# Reading a minibinder interface, variant by variant

Our target is a bacterial DUF86 domain-containing protein.

Target sequence: MAGATGRSVATGRDHRREPREVGVPGAGVVKVKLDYSSLENAFAQLQRSFDYLHGDLARMDPDLREQFRAATIQAFEFTYELAVKMIQRQLAQIAANPDALRMMDFADQMRDAADAGIIREALSYVRYRELRNKTSHTYDVDRAEETVLMIDEFLRDMRFLLQELSKRNP

Starting binder: MIDEHTEEGMKLSFRIYDKIFSGFELIEAGKNEEARRDLEEVLEEAIRKDFSQVAQNFIRALLRFLAK

This is the structural model for those sequences.
Amino acid sequence: MAGATGRSVATGRDHRREPREVGVPGAGVVKVKLDYSSLENAFAQLQRSFDYLHGDLARMDPDLREQFRAATIQAFEFTYELAVKMIQRQLAQIAANPDALRMMDFADQMRDAADAGIIREALSYVRYRELRNKTSHTYDVDRAEETVLMIDEFLRDMRFLLQELSKRNP
Amino acid sequence: MIDEHTEEGMKLSFRIYDKIFSGFELIEAGKNEEARRDLEEVLEEAIRKDFSQVAQNFIRALLRFLAK
């Protein structure tokens, strides 16, 4: 069970229902509070590995640089997968037909998420998916360099997404 | 070998990499002996749990750096 929130936003314990719950201000519907803590952890891991990759030790030690690069790629994969899951779950809470959402292709899901303000731009997430599908935690140095260049953009999108998830799940 | 892309594998990955990065921060702080001990401990854990050759290689690289 999630801990008590310090917010006045109405969240109940469990179920979407019309009945009001005692002590819950303003809402007749209990909204499921999404747990995005795994995404926060993955984002922190990605940010740390990305910073280390661009730090002095990586610059001076090729062995460490390769390992920081591999760790950054892996953290990108984790963060991307968790981000898409959270986007889809958040979108499902506002969709008229959540089952139809699962039937949509990815680009359409991201377009709906952008229209809802959950993410900034759908096309960016299509490019991240393409990158994730091409990445390997193995050896493709040219792919790894391309991934690192896109990580800075991705980190900005993750900060936006985490802020939106926080606002929507107090 | 644990699949790092499952939910369980991701949670283990977060924990192992947090320990790896904590060890690296000790290196940055000049606490090399403490870092070596912590990194050796996390390597043993990663091997025991059959976790990620990528992570094990990373830990070994940090230990090699400390041996310089």

Every structure and outcome here is a computer prediction, untested by experiment.

## 1. Phe21Val

We begin in the binder's first helix with Phe21Val, and computed binding goes down. Phenylalanine lies against the target's Gln45, Arg48, Ser49 and Tyr52, whereas valine reaches only Arg48 and Tyr52. A nearby hydrogen bond and salt bridge also disappear. Valine is probably too short for this patch, and the starting design remains our baseline.

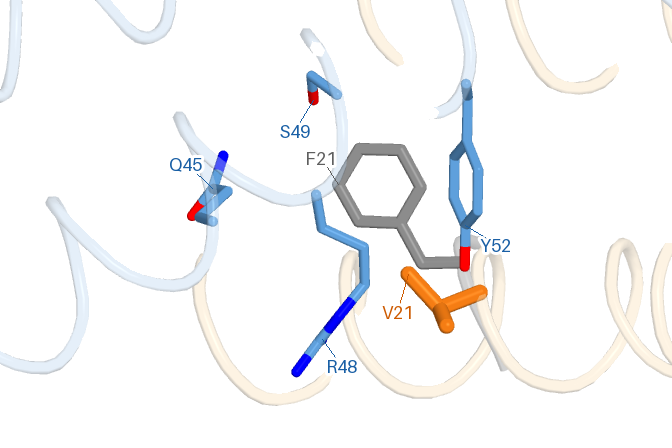
Phe21Val beside target Gln45, Arg48, Ser49 and Tyr52, with the old side chain gray, the new one orange and target residues blue. These views use one predicted model apiece and draw its polar contacts as dashes; a bond that most other predictions lack is treated as absent in the text.

## 2. Arg64His

Arg64His, in the third helix, is predicted to be neutral. Histidine gives up the salt bridge to target Asp63, so that charge pair seems dispensable. We keep the baseline.

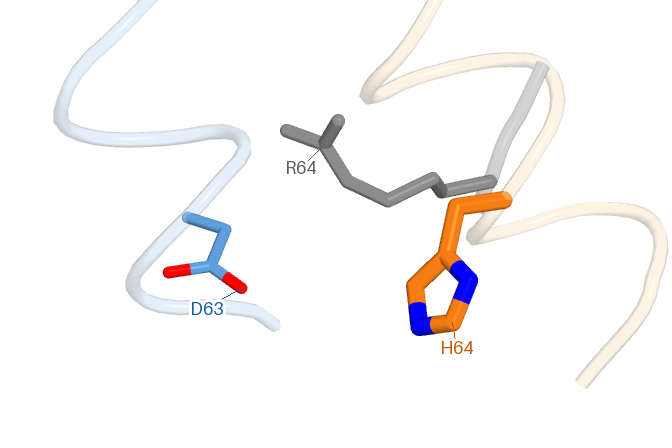
Arg64His beside target Asp63.

## 3. Met10Trp and Asn57Met

Pairing Met10Trp in the first helix with Asn57Met in the third scores below the baseline. Tryptophan keeps target Leu82 and adds Phe78, while position 57 only grazes target Gln67 either way. Binder Glu25 loses its hydrogen bond to target Tyr52, but the contacts offer no clear explanation. Both substitutions are dropped.

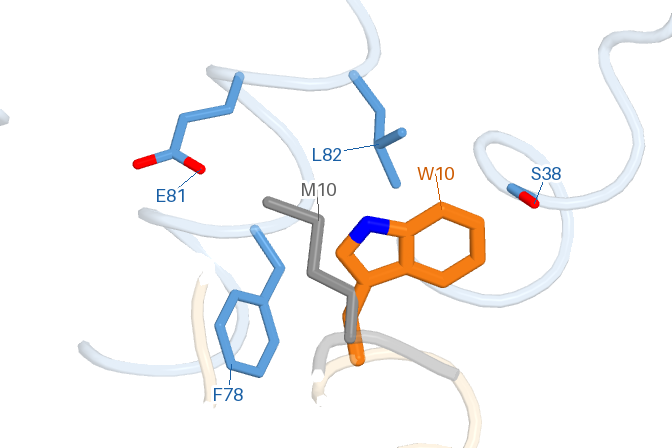
Met10Trp near target Phe78, Glu81 and Leu82.

## 4. Glu4Met and Asp18Pro

With Glu4Met in the opening loop and Asp18Pro in the first helix, computed binding goes up. Methionine touches target Gln74 and Phe78 without glutamate's hydrogen bond, and proline forfeits a salt bridge to target Arg48. Meanwhile, binder Ser13 gains a hydrogen bond to target Gln45, and binder Val54 meets target Gln74. Proline often distorts helices, so perhaps the binder settles differently. We cannot separate the substitutions, and both enter the baseline.

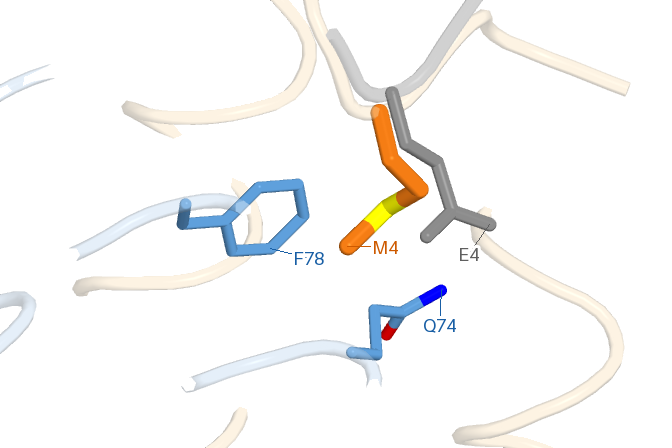
Glu4Met beside target Gln74 and Phe78.

## 5. Ser13Arg

Next comes Ser13Arg, in the first helix, which scores far above the baseline. Serine already hydrogen-bonds to target Gln45. Arginine keeps that link, adds a backbone hydrogen bond with the same residue and rests against target Phe78. Its long stem and polar tip plausibly suit neighboring aromatic and polar groups. We carry it forward.

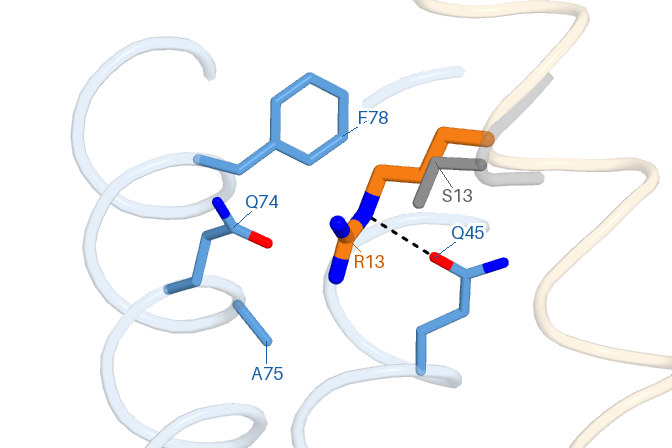
Ser13Arg among target Gln45, Gln74, Ala75 and Phe78.

## 6. Phe14Asn and Phe58Val

Phe14Asn in the first helix and Phe58Val in the third leave computed binding about level. Asparagine loses the target's Ser38 and Phe78 but hydrogen-bonds to Gln45, and valine exchanges target Ala71 for Gln67. Gains may offset losses, and the baseline stands.

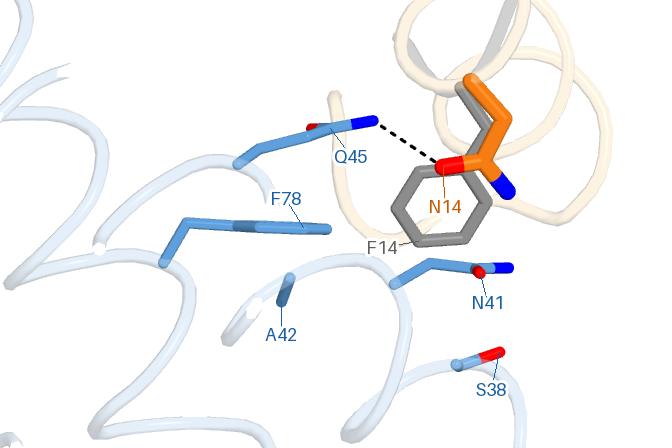
Phe14Asn near target Ser38, Asn41, Gln45 and Phe78.

## 7. Phe14Tyr and Phe24Trp

Enlarging two first-helix rings, through Phe14Tyr and Phe24Trp, is predicted to be deleterious. Tyrosine hydrogen-bonds to the backbone of target Ser38 but leaves Gln45, as does binder Tyr17. Tryptophan retains the target's Tyr52, Leu57 and Phe68 and adds Ala58. The extra bulk may disturb the fit despite these new contacts. We keep neither.

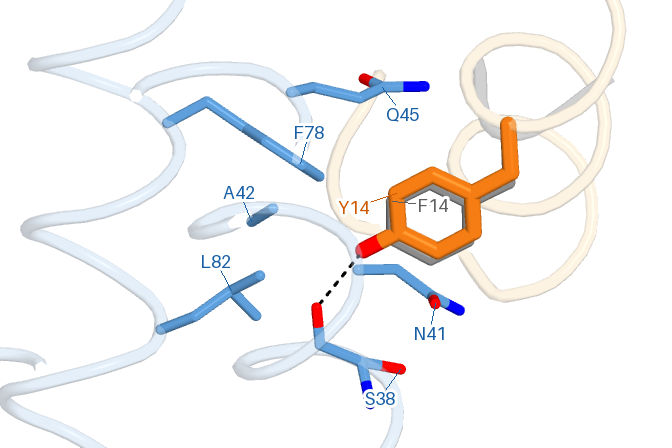
Phe14Tyr near target Ser38, Asn41, Gln45 and Phe78.

## 8. Phe21Leu and Arg64Lys

This variant, Phe21Leu with Arg64Lys, scores alongside the baseline and is set aside. Leucine loses target Gln45 but covers Arg48, Ser49, Tyr52 and Phe68, while lysine only brushes target Asp63. Binder Arg13 loses its bonds to target Gln45 as binder Tyr17 gains contacts. Recall the valine: position 21 may need reach more than a ring.

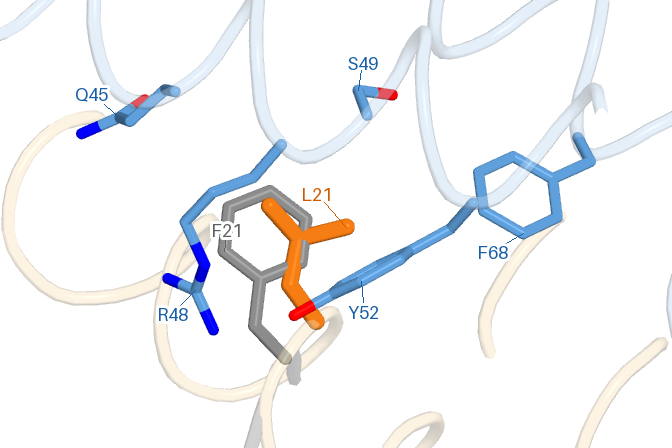
Phe21Leu among target Arg48, Ser49, Tyr52 and Phe68.

## 9. Met4Glu and Phe58Leu

Met4Glu restores the original loop residue, and together with Phe58Leu it is predicted to be beneficial. Glutamate regains its hydrogen bond to target Gln74, while binder Ser52 loses its own. Leucine stays on target Phe68 and trades Ala71 for Gln67, and binder Glu25 engages target Tyr52. The helices may sit more snugly, though neither substitution can claim sole credit. Both join the baseline.

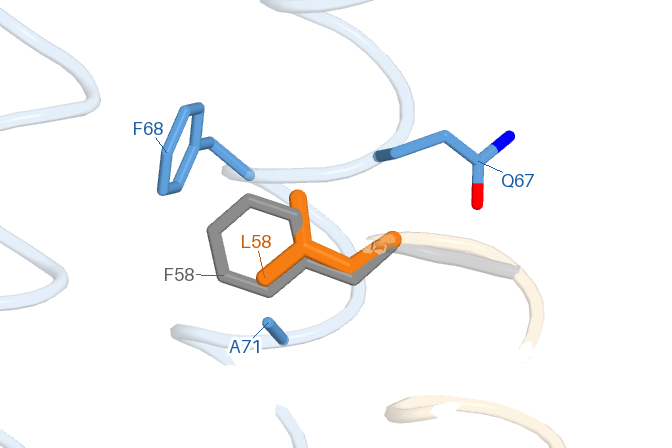
Phe58Leu beside target Gln67, Phe68 and Ala71.

## 10. Glu4Met and Phe24Ile

Computed binding holds steady under Glu4Met and Phe24Ile. Methionine again replaces the hydrogen bond to target Gln74 with simple contact. Isoleucine lets go of target Leu57 but keeps Tyr52 and Phe68, suggesting that a smaller hydrophobic group can serve. The baseline is unchanged.

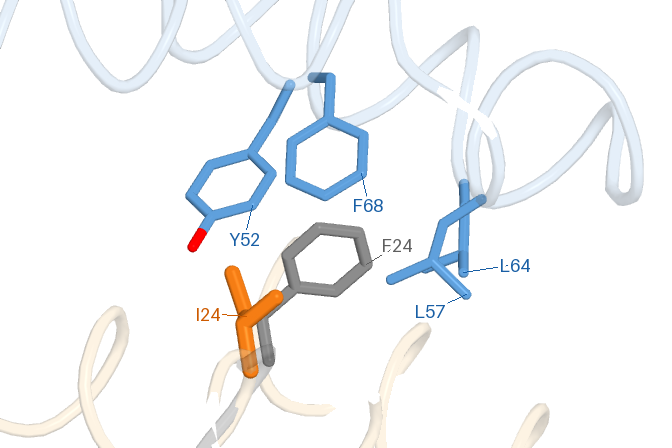
Phe24Ile near target Tyr52, Leu57 and Phe68.

## 11. Ala61His

In the third helix, Ala61His is predicted to be neutral. Histidine touches target Gln67 just as alanine does, and its ring finds no additional partner. Alanine stays.

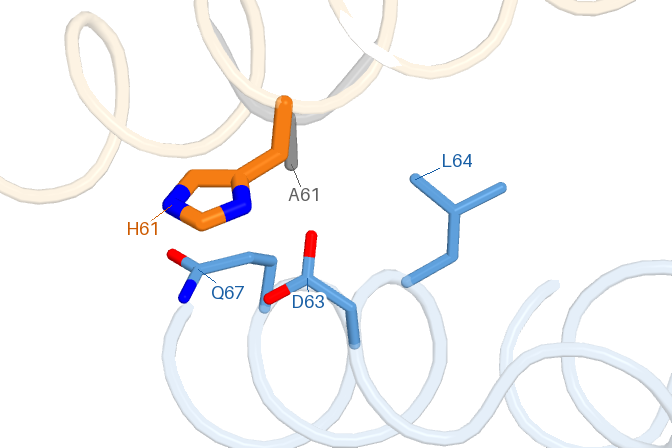
Ala61His beside target Asp63, Leu64 and Gln67.

## 12. Glu25His and Lys68Ala

Now take Glu25His in the first helix and Lys68Ala at the binder's tail: computed binding hardly moves. The salt bridges to the target's Arg48 and Asp61 vanish, and histidine merely skims its Tyr52. Such charge pairs may contribute little because water competes for them. Neither substitution is retained.

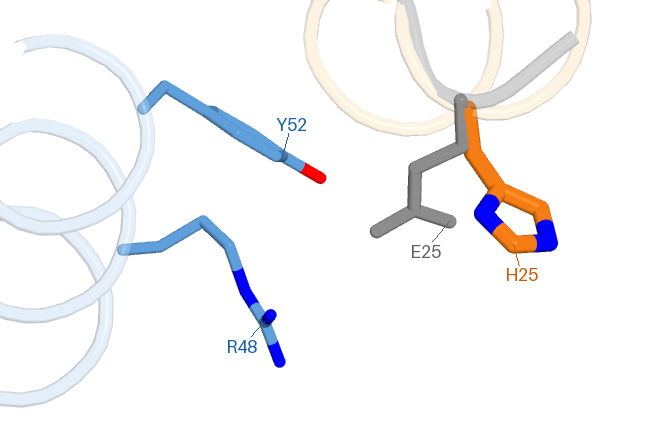
Glu25His beside target Arg48 and Tyr52.

## 13. Glu4Met and Asp38Glu

Glu4Met with Asp38Glu scores level with the baseline, which we keep. Binder position 38, in the second helix, has no lasting target contact in either form. Methionine lies against target Gln74 and Phe78, so glutamate's hydrogen bond appears replaceable, perhaps because binder Ser52 bonds to Gln74 instead.

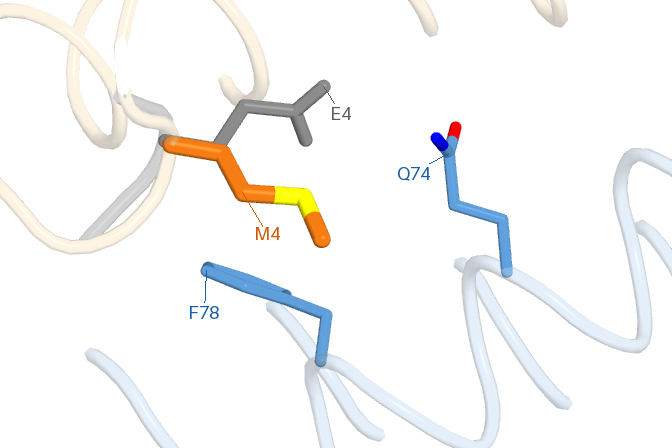
Glu4Met next to target Gln74 and Phe78.

## 14. Phe14Tyr and Lys68Gln

The prediction for Phe14Tyr with Lys68Gln is neutral, and the baseline stays. Tyrosine again bonds to the backbone of target Ser38 while leaving Gln45, and glutamine loses the salt bridge to target Asp61. This hints that Trp24 is the difficulty in variant 7, although the baselines differ and neither variant isolates it.

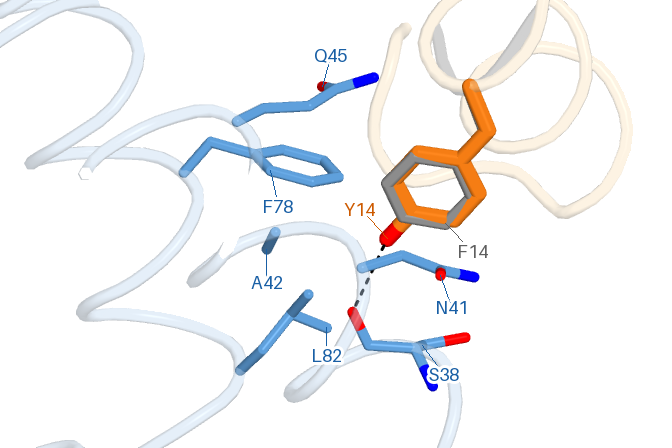
Phe14Tyr among target Ser38, Asn41, Ala42 and Phe78.

## 15. Arg13Gly and Ala61Gln

When Arg13Gly accompanies Ala61Gln, computed binding goes down. Glycine surrenders the hydrogen bonds to target Gln45 and Gln74 and the contact with Phe78, and binder Phe14 also loses Gln45 and Phe78. Glutamine spreads from target Gln67 onto Asp63 and Leu64, while binder Arg64 loses its salt bridge. Given variant 5, removing arginine is the likelier cause. We discard both.

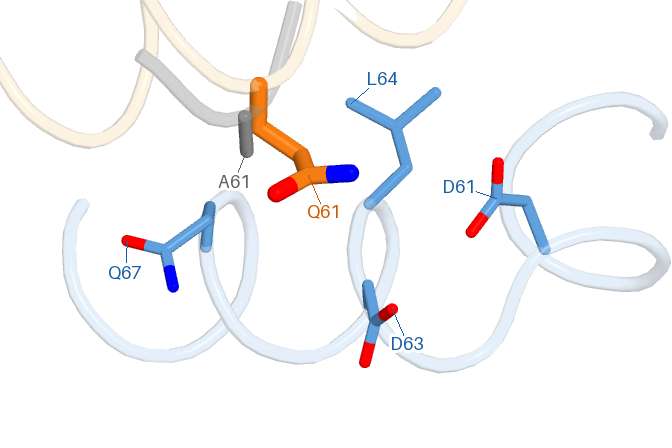
Ala61Gln near target Asp63, Leu64 and Gln67.

## 16. Phe65Tyr

Phe65Tyr, in the third helix, makes little difference to computed binding. The ring keeps target Asp61 and Leu64 but loses Leu57, and the hydroxyl finds no hydrogen bond to the target. Phenylalanine remains.

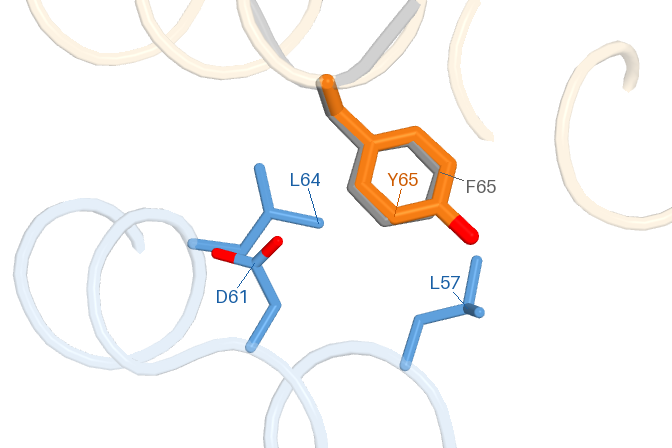
Phe65Tyr beside target Leu57, Asp61 and Leu64.

## What this target wants

The best design is variant 9, which differs from the start by Ser13Arg, Asp18Pro and Phe58Leu. It scores far above the starting design, with a confidently predicted interface.

Final binder: MIDEHTEEGMKLRFRIYPKIFSGFELIEAGKNEEARRDLEEVLEEAIRKDFSQVAQNLIRALLRFLAK

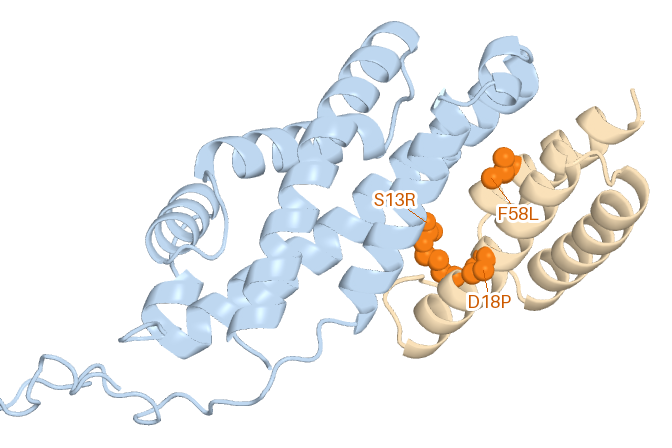
The final complex, with the target pale blue, the binder pale orange and side chains that differ from the start as orange spheres.

Above all, the predictions favor arginine at binder position 13, hydrogen-bonding to the target's Gln45 and Gln74 while lying against its Phe78. Further along that helix, they favor substantial hydrophobic side chains at 21 and 24, facing target Tyr52 and its neighbors. Phenylalanine suits both, and Leu21 and Ile24 appear tolerated. Binder Phe14 makes broad contact but seems replaceable.

On the third helix, the favored design sets hydrophobic Leu58, Leu62 and Phe65 against the target's Leu57, Leu64 and Phe68 patch. Remember that binder Leu58 and Pro18 each arrive with another substitution, so their individual value is uncertain.

The models are largely indifferent to salt bridges from binder positions 25, 64 and 68, and to glutamate versus methionine at 4. They disfavor valine at 21 and, probably, losing the arginine at 13. Tryptophan at 10 or 24 also deserves caution: each appears only in a paired variant, where it adds contact and yet computed binding goes down.